# Designing a minibinder for a bacterial 8-oxo-dGTP diphosphatase

Target, 8-oxo-dGTP diphosphatase: MKIINVAAAVIFRTAADDTKQIFATQRGYGDWKGWWEFPGGKIEDGETPEQALVREIREELAAQISVMELLDTIEYDYPAFHLSMKCFVCTIASGEPELLEHSNAVWLTRRTLHSVKWLPADELILEKIAQKL

Starting binder: RNLSKNERKFKKLLASLSDKKMKKYLKELFKYGEDAKANGKLDYRKFTRIARRLARKAKNLKQRDAVFEVRYLIFDGEPYQ

Co-folded model of the target and the binder:
């Protein structure tokens, strides 16, 4: 089975009322159109996972992130491939996220974390994310 | 003539759009991708840079999403990047 190595950014922020939030994005194309995921992408040859995330977030959202600790590595079997996804806690260092490729985005709180239709692999990290919200 | 699976999907995508200028750009992008694939020169980052430049010309989200649907088709449904 083909293995796809991905880095995903769990981008945290604290709102003015001290509510902690994470940034979720919705795919606008392909077989998973309309499903929600953490932004990120493939780790390319010669890149660290952190380098891949900085590149992907700049390319997808026109933003600079600070990549912090690894939250978890999610291993998931989709029908056509195995996903290995390294999920990192991130914050925005500069810029406001612009949706360059995604069809929608939302800042979710602990209470709204499950209000969107998460891709199956991304759903597996939500419990750990909730612990930090 | 017989259309490939990707050509059929691309025609359905075009039929969902009304803007003639965007349809022309998408036809050019699809042709570029198919030609690059046939010549063994298909490169994801280069294609993506071209796709993003086209996406900036989109007048609405539907048009922008269509650009990245073309990328999805050209790269045989690759789910990440």
């Amino acid at each position: 089975m083909k293995i796809i190595n991905v880095a995903a950014a769990v981008i945290f922020r604290t709102a003015a009322d001290d509510t902690k939030q994470i940034f979720a994005t919705q795919r606008g194309y392909g077989d998973w159109k309309g499903w929600w995921e953490f932004p990120g992408g493939k780790i390319e040859d010669g890149e660290t996972p952190e380098q891949a995330l900085v590149r992907e977030i700049r390319e997808e959202l026109a933003a600079q992130i600070s990549v912090m600790e690894l939250l978890d590595t999610i291993e998931y079997d989709y029908p056509a491939f195995h996903l290995s996804m390294k999920c990192f806690v991130c914050t925005i260092a500069s810029g406001e996220p612009e949706l360059l490729e995604h069809s929608n985005a939302v800042w979710l709180t602990r209470r709204t974390l499950h209000s969107v239709k998460w891709l199956p692999a991304d759903e597996l990290i939500l419990e750990k994310i909730a612990q930090k919200l | 003539r017989n259309l490939s699976k990707n050509e059929r999907k691309f025609k359905k995508l075009l039929a969902s759009l009304s803007d003639k200028k965007m349809k022309k750009y998408l036809k050019e992008l699809f042709k570029y991708g198919e030609d690059a694939k046939a010549n063994g020169k298909l490169d994801y980052r280069k294609f993506t840079r071209i796709a993003r430049r086209l996406a900036r010309k989109a007048k609405n989200l539907k048009q922008r999403d269509a650009v990245f649907e073309v990328r999805y088709l050209i790269f045989d449904g690759e789910p990440y990047q």

All structures here are computer models, and all effects on binding are predicted from their interfaces rather than measured.

## Helix 4 and the C-terminal loop

If R64Y, E69Q and E78K were made together, binding would probably be severely compromised relative to the parent sequence, the best design so far. In the parent, binder Arg64 hydrogen-bonds to the backbone of target Leu99 and His102, Glu69 to that of target Gly30, and Glu78 forms a salt bridge with target Lys2. The variant cannot be placed reliably on the target. Lysine at 78 could turn attraction into repulsion, but any of the mutations may contribute.

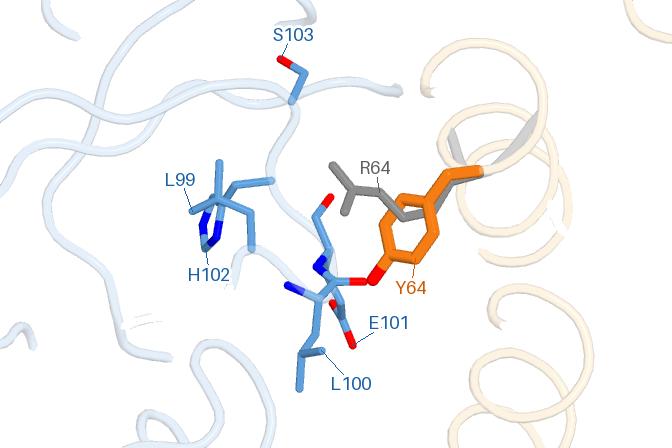
R64Y, superposed on the parent's pose near target Leu99 to Ser103, with the old side chain gray, the new one orange and target residues blue. The close-ups each come from a single predicted structure, whose polar contacts are dashed; the discussion ignores those that don't recur across predictions.

In the R64E, E78D, P79T variant, predicted recognition of the target is far poorer than in the parent, and no dependable complex emerges. Glutamate cannot donate arginine's hydrogen bonds to backbone carbonyls. Threonine lacks the rigidity of binder Pro79, which lies against target Phe81 and makes a backbone hydrogen bond to target Arg27. Either change could matter.

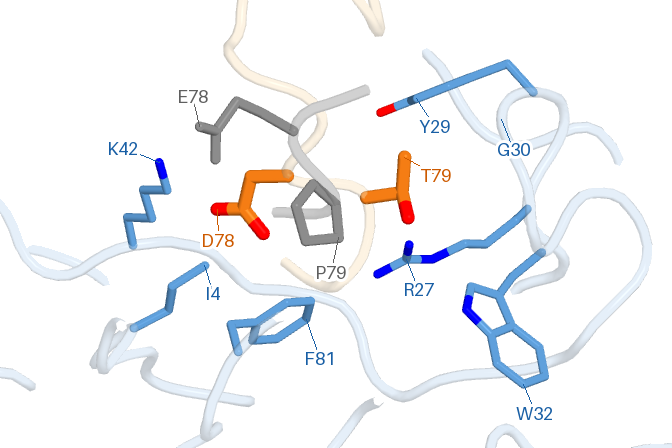
P79T and E78D, with target Ile4, Arg27, Lys42 and Phe81.

## Salt bridges and the face of helix 4

Computed against the parent, R52K with E78W is strongly negative for binding. Binder Arg52, on helix 3, normally pairs with target Glu59 and Glu101. Lysine keeps the charge but lacks the broad guanidinium group suited to bridging carboxylates, while tryptophan at 78 cannot form a salt bridge with target Lys2. With no trustworthy model of the complex, these remain possible explanations.

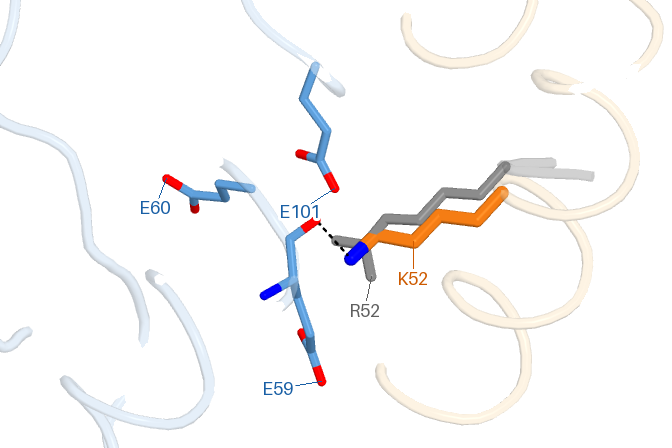
R52K, with target Glu59, Glu60 and Glu101.

Introducing D65L, E69I and P79V into the binding region is predicted to disfavor binding. In the parent, binder Asp65 touches target Gly28, and Glu69 meets target Tyr29 and Gly30. The variant docks differently: Leu65 lies against target Tyr76, Pro120, Ala121 and Leu124, Ile69 meets target Pro120, and Val79 has no lasting partner. The added hydrophobic surface may draw helix 4 toward another patch.

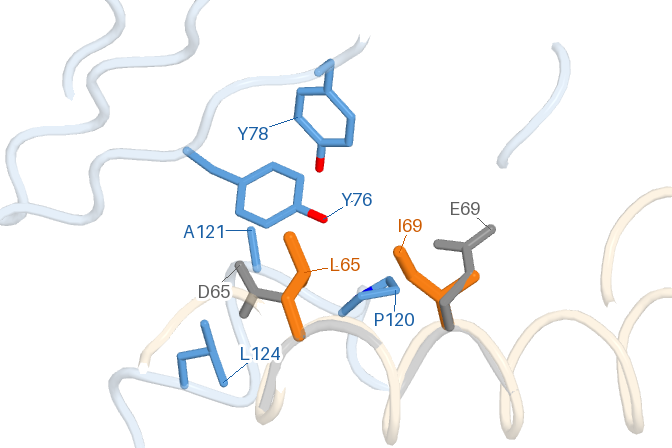
D65L and E69I, with the old binder superposed on the new pose, near target Tyr76, Pro120, Ala121 and Leu124.

Predicted affinity for R52A, L61I and F68Y is compromised. Binder Ile61 still touches target Ser103, and Tyr68 rests against target Tyr29 and Glu101 as phenylalanine does. Ala52, short and uncharged, gives up arginine's salt bridges. That is the most evident loss, although it is not tested alone.

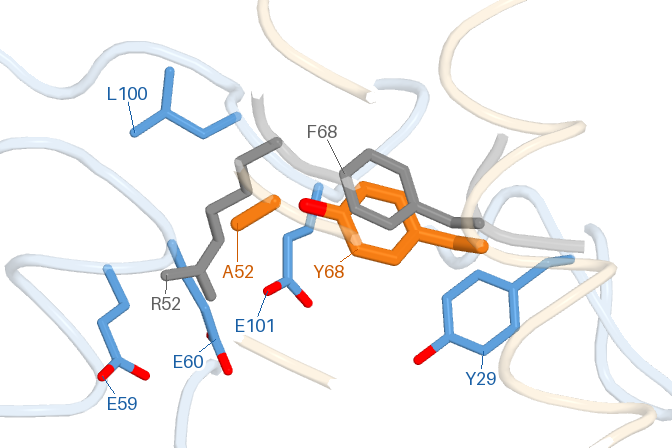
F68Y and R52A, with target Tyr29, Glu59, Glu60 and Glu101.

R52Q, R71P and Y80F are expected to leave the binder's hold much looser, and its position is uncertain. Glutamine removes the charge at 52. Proline probably disturbs helix 4 where binder Arg71 meets target Tyr29 and Glu101. Phenylalanine removes only the hydroxyl of binder Tyr80, which sits against target Ile4, Val6, Phe81 and Leu83, and its effect cannot be separated from the others.

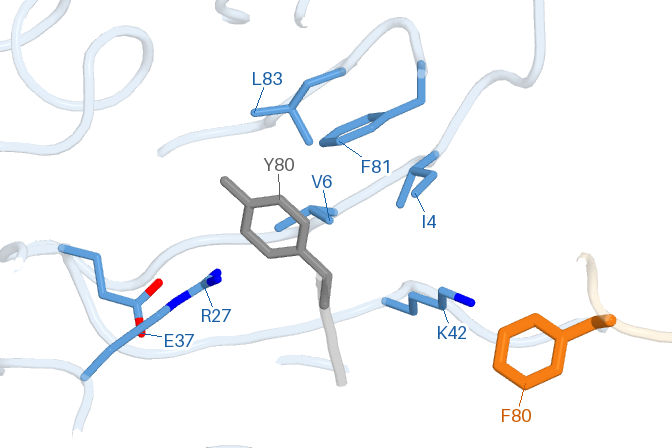
Y80F, superposed on the parent's pose, with target Ile4, Val6, Phe81 and Leu83.

## Around the target's Gly28–Gly30 loop and its flanks

With E69N and E78Y, binding would probably be weaker. Binder Asn69 preserves the contacts with target Tyr29 and Gly30, while Tyr78 trades the salt bridge to target Lys2 for contact with Ile4 and Lys42. Binder Pro79 moves from target Phe81 to Tyr29, and binder Tyr80 and Gln81 gain hydrogen bonds to target Arg27 and Asp122, respectively. These gains apparently fail to offset the losses, which include an acidic side chain at each mutated position.

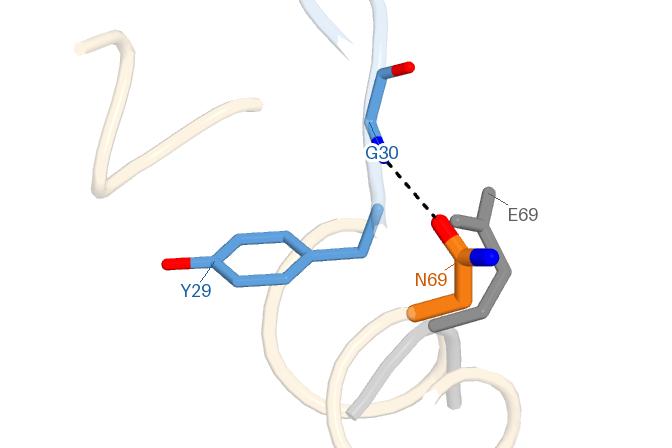
E69N, with target Tyr29 and Gly30.

The R45A, L61F, R71S variant is predicted to recognize the target far less well than the parent, and has no well-defined binding mode. Alanine removes binder Arg45's salt bridge to target Glu44. Phenylalanine adds bulk beside target Ser103, and serine is probably too short to reach target Tyr29 as binder Arg71 does. Their separate costs are unknown.

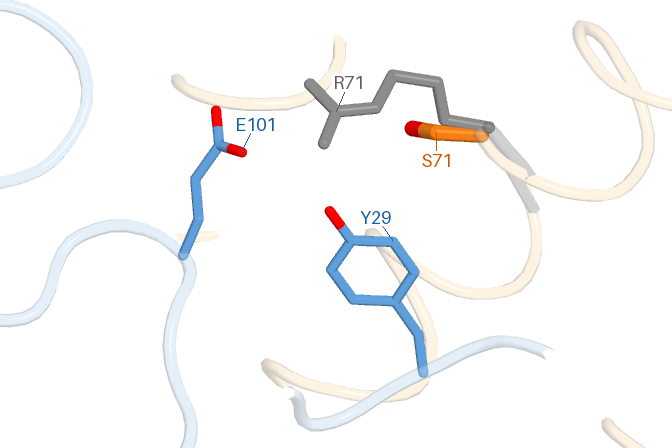
R71S, superposed on the parent's pose, with target Tyr29 and Glu101.

For R52K, R64E and D65P, the computed outcome is sharply negative for binding. No credible docking is found, so we can only reason from the parent. Glu64 cannot replace arginine's hydrogen bonds to the target backbone, and Pro65 may distort helix 4 beside target Gly28. The role of Lys52 again remains unresolved.

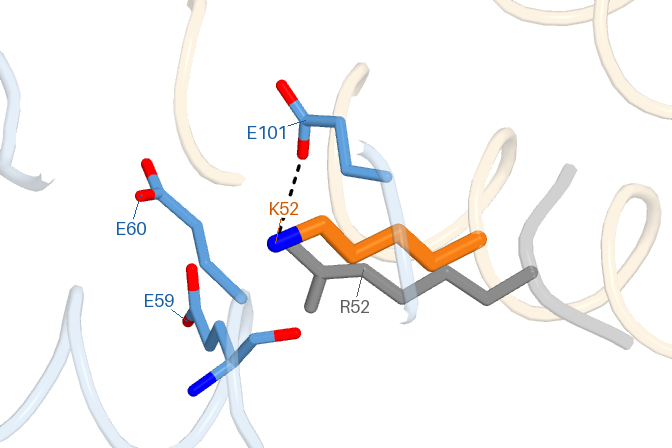
R52K, with target Glu59, Glu60 and Glu101.

Together, R45Q, E69Q and Y80L disfavor binding in the prediction. Binder Gln45 touches target Glu44 without a salt bridge, and Gln69 keeps the hydrogen bond to target Gly30 but leaves Tyr29. Leu80 only grazes target Arg27 and Gly41, abandoning the hydrophobic patch that tyrosine covers. This suggests that the patch needs a large ring. New contacts elsewhere, including binder Arg52 with target Glu56, do not appear to compensate.

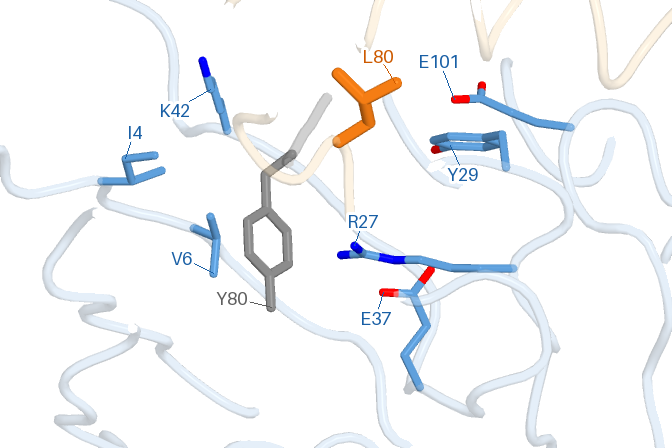
Y80L, with target Ile4, Val6, Arg27 and Lys42.

Predicted affinity for D65N with R71M is improved. Binder Asn65 stays against target Gly28 and adds hydrogen bonds to its backbone and to target Ser103, plausibly because an amide can donate where a carboxylate cannot. Met71 gives up the hydrogen bond to target Tyr29 and the salt bridge to Glu101, and instead lies against Tyr29. Binder Arg52, Arg64 and Glu78 also gain contacts with target Glu56, Leu100 and Lys42, respectively. The credit belongs to the pair, and both mutations enter the parent sequence.

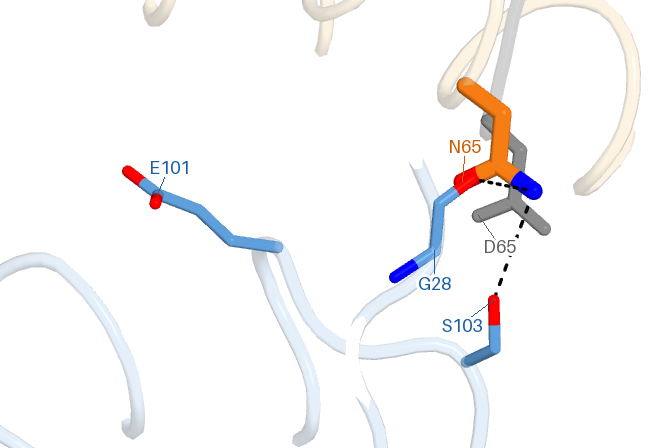
D65N, with target Gly28, Glu101 and Ser103.

## The edges of the interface and beyond

K11E and K20P leave the predicted hold about as it is in the new parent. These positions, on binder helices 1 and 2, make no persistent contact with the target before or after, which may explain the tolerance. Binder Glu78 loses its close fit against target Lys42 at little apparent cost. Neither mutation is kept.

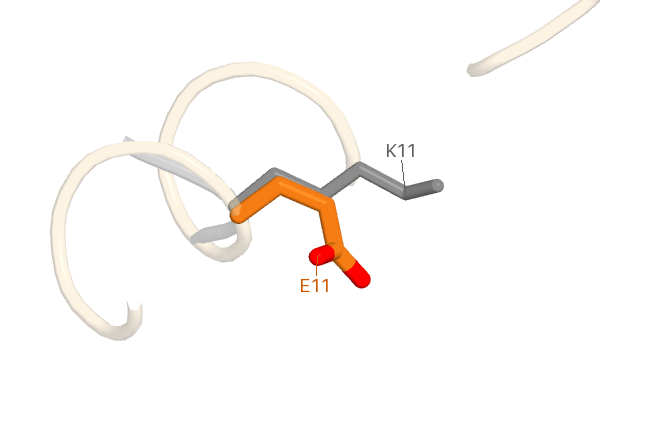
K11E, with no target residue near enough to be drawn.

Were F47M and E78D introduced, binding would probably suffer. Binder Asp78 keeps the salt bridges that Glu78 now makes with target Lys2 and Lys42, but no longer rests against Lys42. Position 47 has no steady target contact with either side chain. Even so, binder Arg52 loses target Glu56 and binder Met71 loses target Tyr29, so replacing Phe47 may alter how the helices are supported.

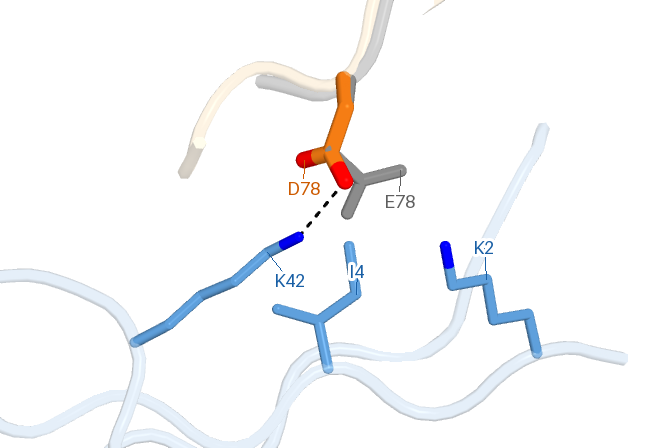
E78D, with target Lys2, Ile4 and Lys42.

In the R56K, L61V, N65R variant, modelled recognition is far poorer, and the binder's placement is unreliable. In the parent, binder Arg56 only brushes target Leu100, and Leu61 touches target Ser103. Arginine at 65 may be too long for the space where asparagine bonds to target Gly28 and Ser103, though valine, a poorer helix former than leucine, could also contribute.

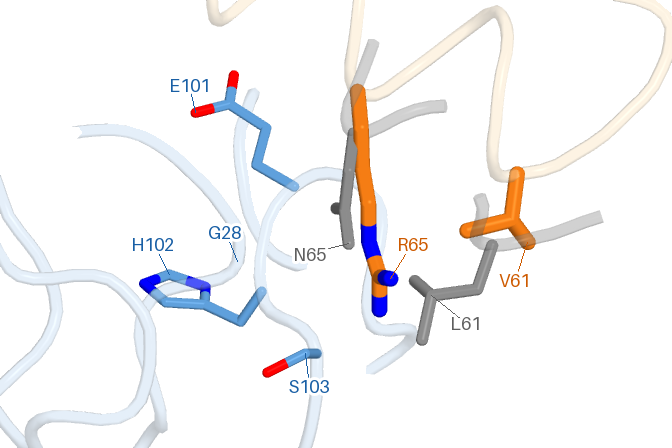
N65R and L61V, with target Gly28, Glu101, His102 and Ser103.

Computed against the parent, K9R with E78D is roughly neutral for binding, and neither is carried forward. Binder Arg9 reaches target Asp31 in a salt bridge that lysine does not make, and Asp78 again pairs with target Lys2 and Lys42. Either aspartate costs little, pointing to F47M as the earlier problem, or the new salt bridge masks its cost.

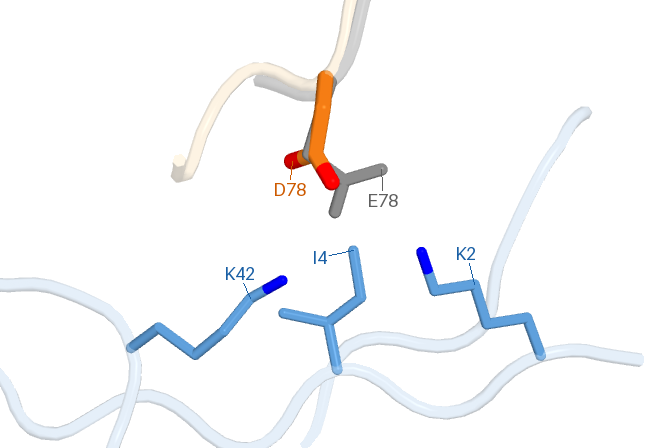
E78D, with target Lys2, Ile4 and Lys42.

K31A, K46A and F75N, on binder helices 2, 3 and 4, are predicted to favor binding. None of these positions contacts the target steadily, before or after. The only contact gained is binder Arg45's salt bridge with target Glu44, also present in the starting design, so the contacts explain little. Alanine may stabilize the helices, but this is conjecture. All three mutations join the parent sequence.

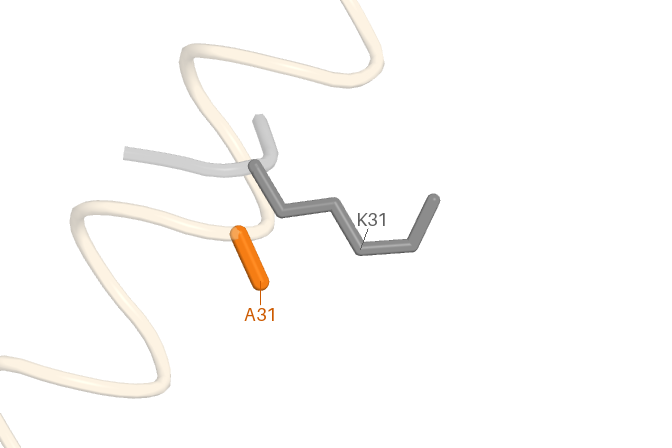
K31A, with no target residue close enough to be shown.

## The arginines and aromatic contacts

Expected affinity for R45K, R64A and Y80L is severely compromised, and the models offer no convincing complex. Lysine keeps the charge facing target Glu44, but alanine cannot reproduce binder Arg64's contacts with target Leu99, Leu100 and His102. Leucine at 80 has already failed to cover the target's hydrophobic patch in another variant. Weakening both sites at once is a plausible cause.

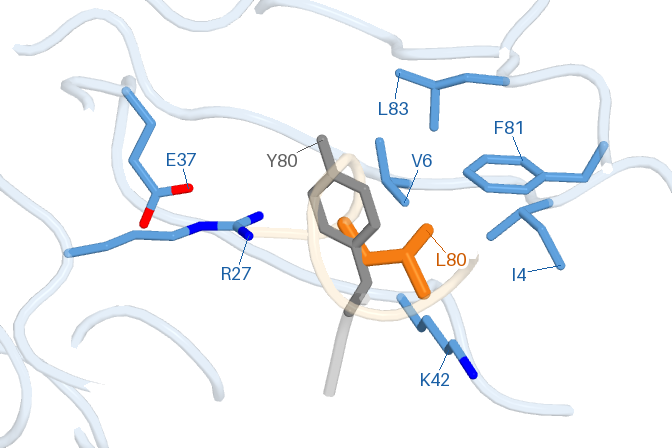
Y80L, with target Ile4, Val6, Phe81 and Leu83.

R52I, F68A and E69R leave the predicted hold far looser, with the binding geometry unresolved. Isoleucine cannot form binder Arg52's salt bridges to target Glu56, Glu59 and Glu101. Alanine removes the ring lying against target Tyr29 and Glu101, and arginine reverses the charge beside target Gly30. No single mutation can be blamed.

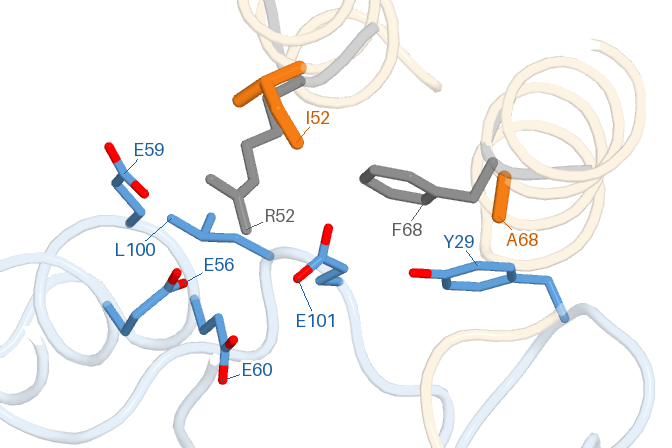
R52I and F68A, superposed on the parent's pose, with target Tyr29, Glu56, Glu59 and Glu101.

## What the target asks of a binder

The best design carries K31A, K46A, D65N, R71M and F75N. Its interface is modelled with confidence, and it is predicted to bind far better than the starting binder.

Final binder: RNLSKNERKFKKLLASLSDKKMKKYLKELFAYGEDAKANGKLDYRAFTRIARRLARKAKNLKQRNAVFEVMYLINDGEPYQ

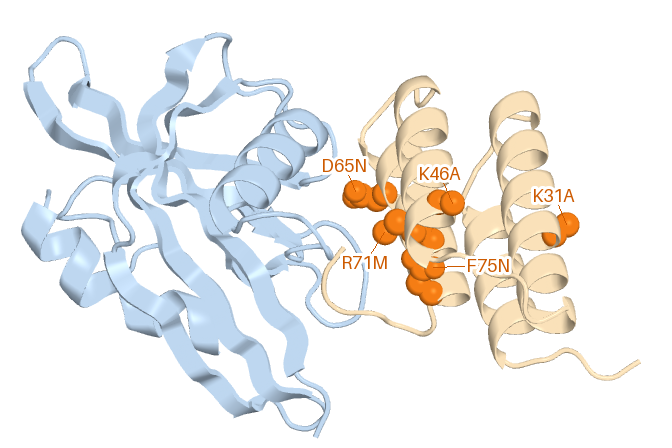
The final complex, with the target pale blue, the binder pale orange and side chains that differ from the start as orange spheres.

Because the mutations come in groups, preferences at single positions are inferences. On helix 4, the predictions favor binder Phe68, Met71 and Tyr72 around target Tyr29, with Tyr72 also hydrogen-bonding to target Asp31 and Glu69 to the Gly30 backbone. They favor a small amide at binder position 65 for target Gly28 and Ser103, leucine at 61 beside Ser103, and arginine at 64 for the backbone of target Leu99 and His102.

On helix 3, they favor arginine at 52 for target Glu56, Glu59 and Glu101, and at 45 for target Glu44. In the binder's C-terminal loop, they favor an acid at 78 for target Lys2 and Lys42, followed by Pro79 and a large aromatic residue, Tyr80, over target Ile4, Val6, Phe81 and Leu83.

The predictions argue against replacing Arg45, Arg52 or Arg64, putting proline in the contact face of helix 4, making positions 65 and 69 hydrophobic, or shrinking Tyr80 to leucine. Positions away from the target also deserve attention, since changes there can move predicted binding in either direction.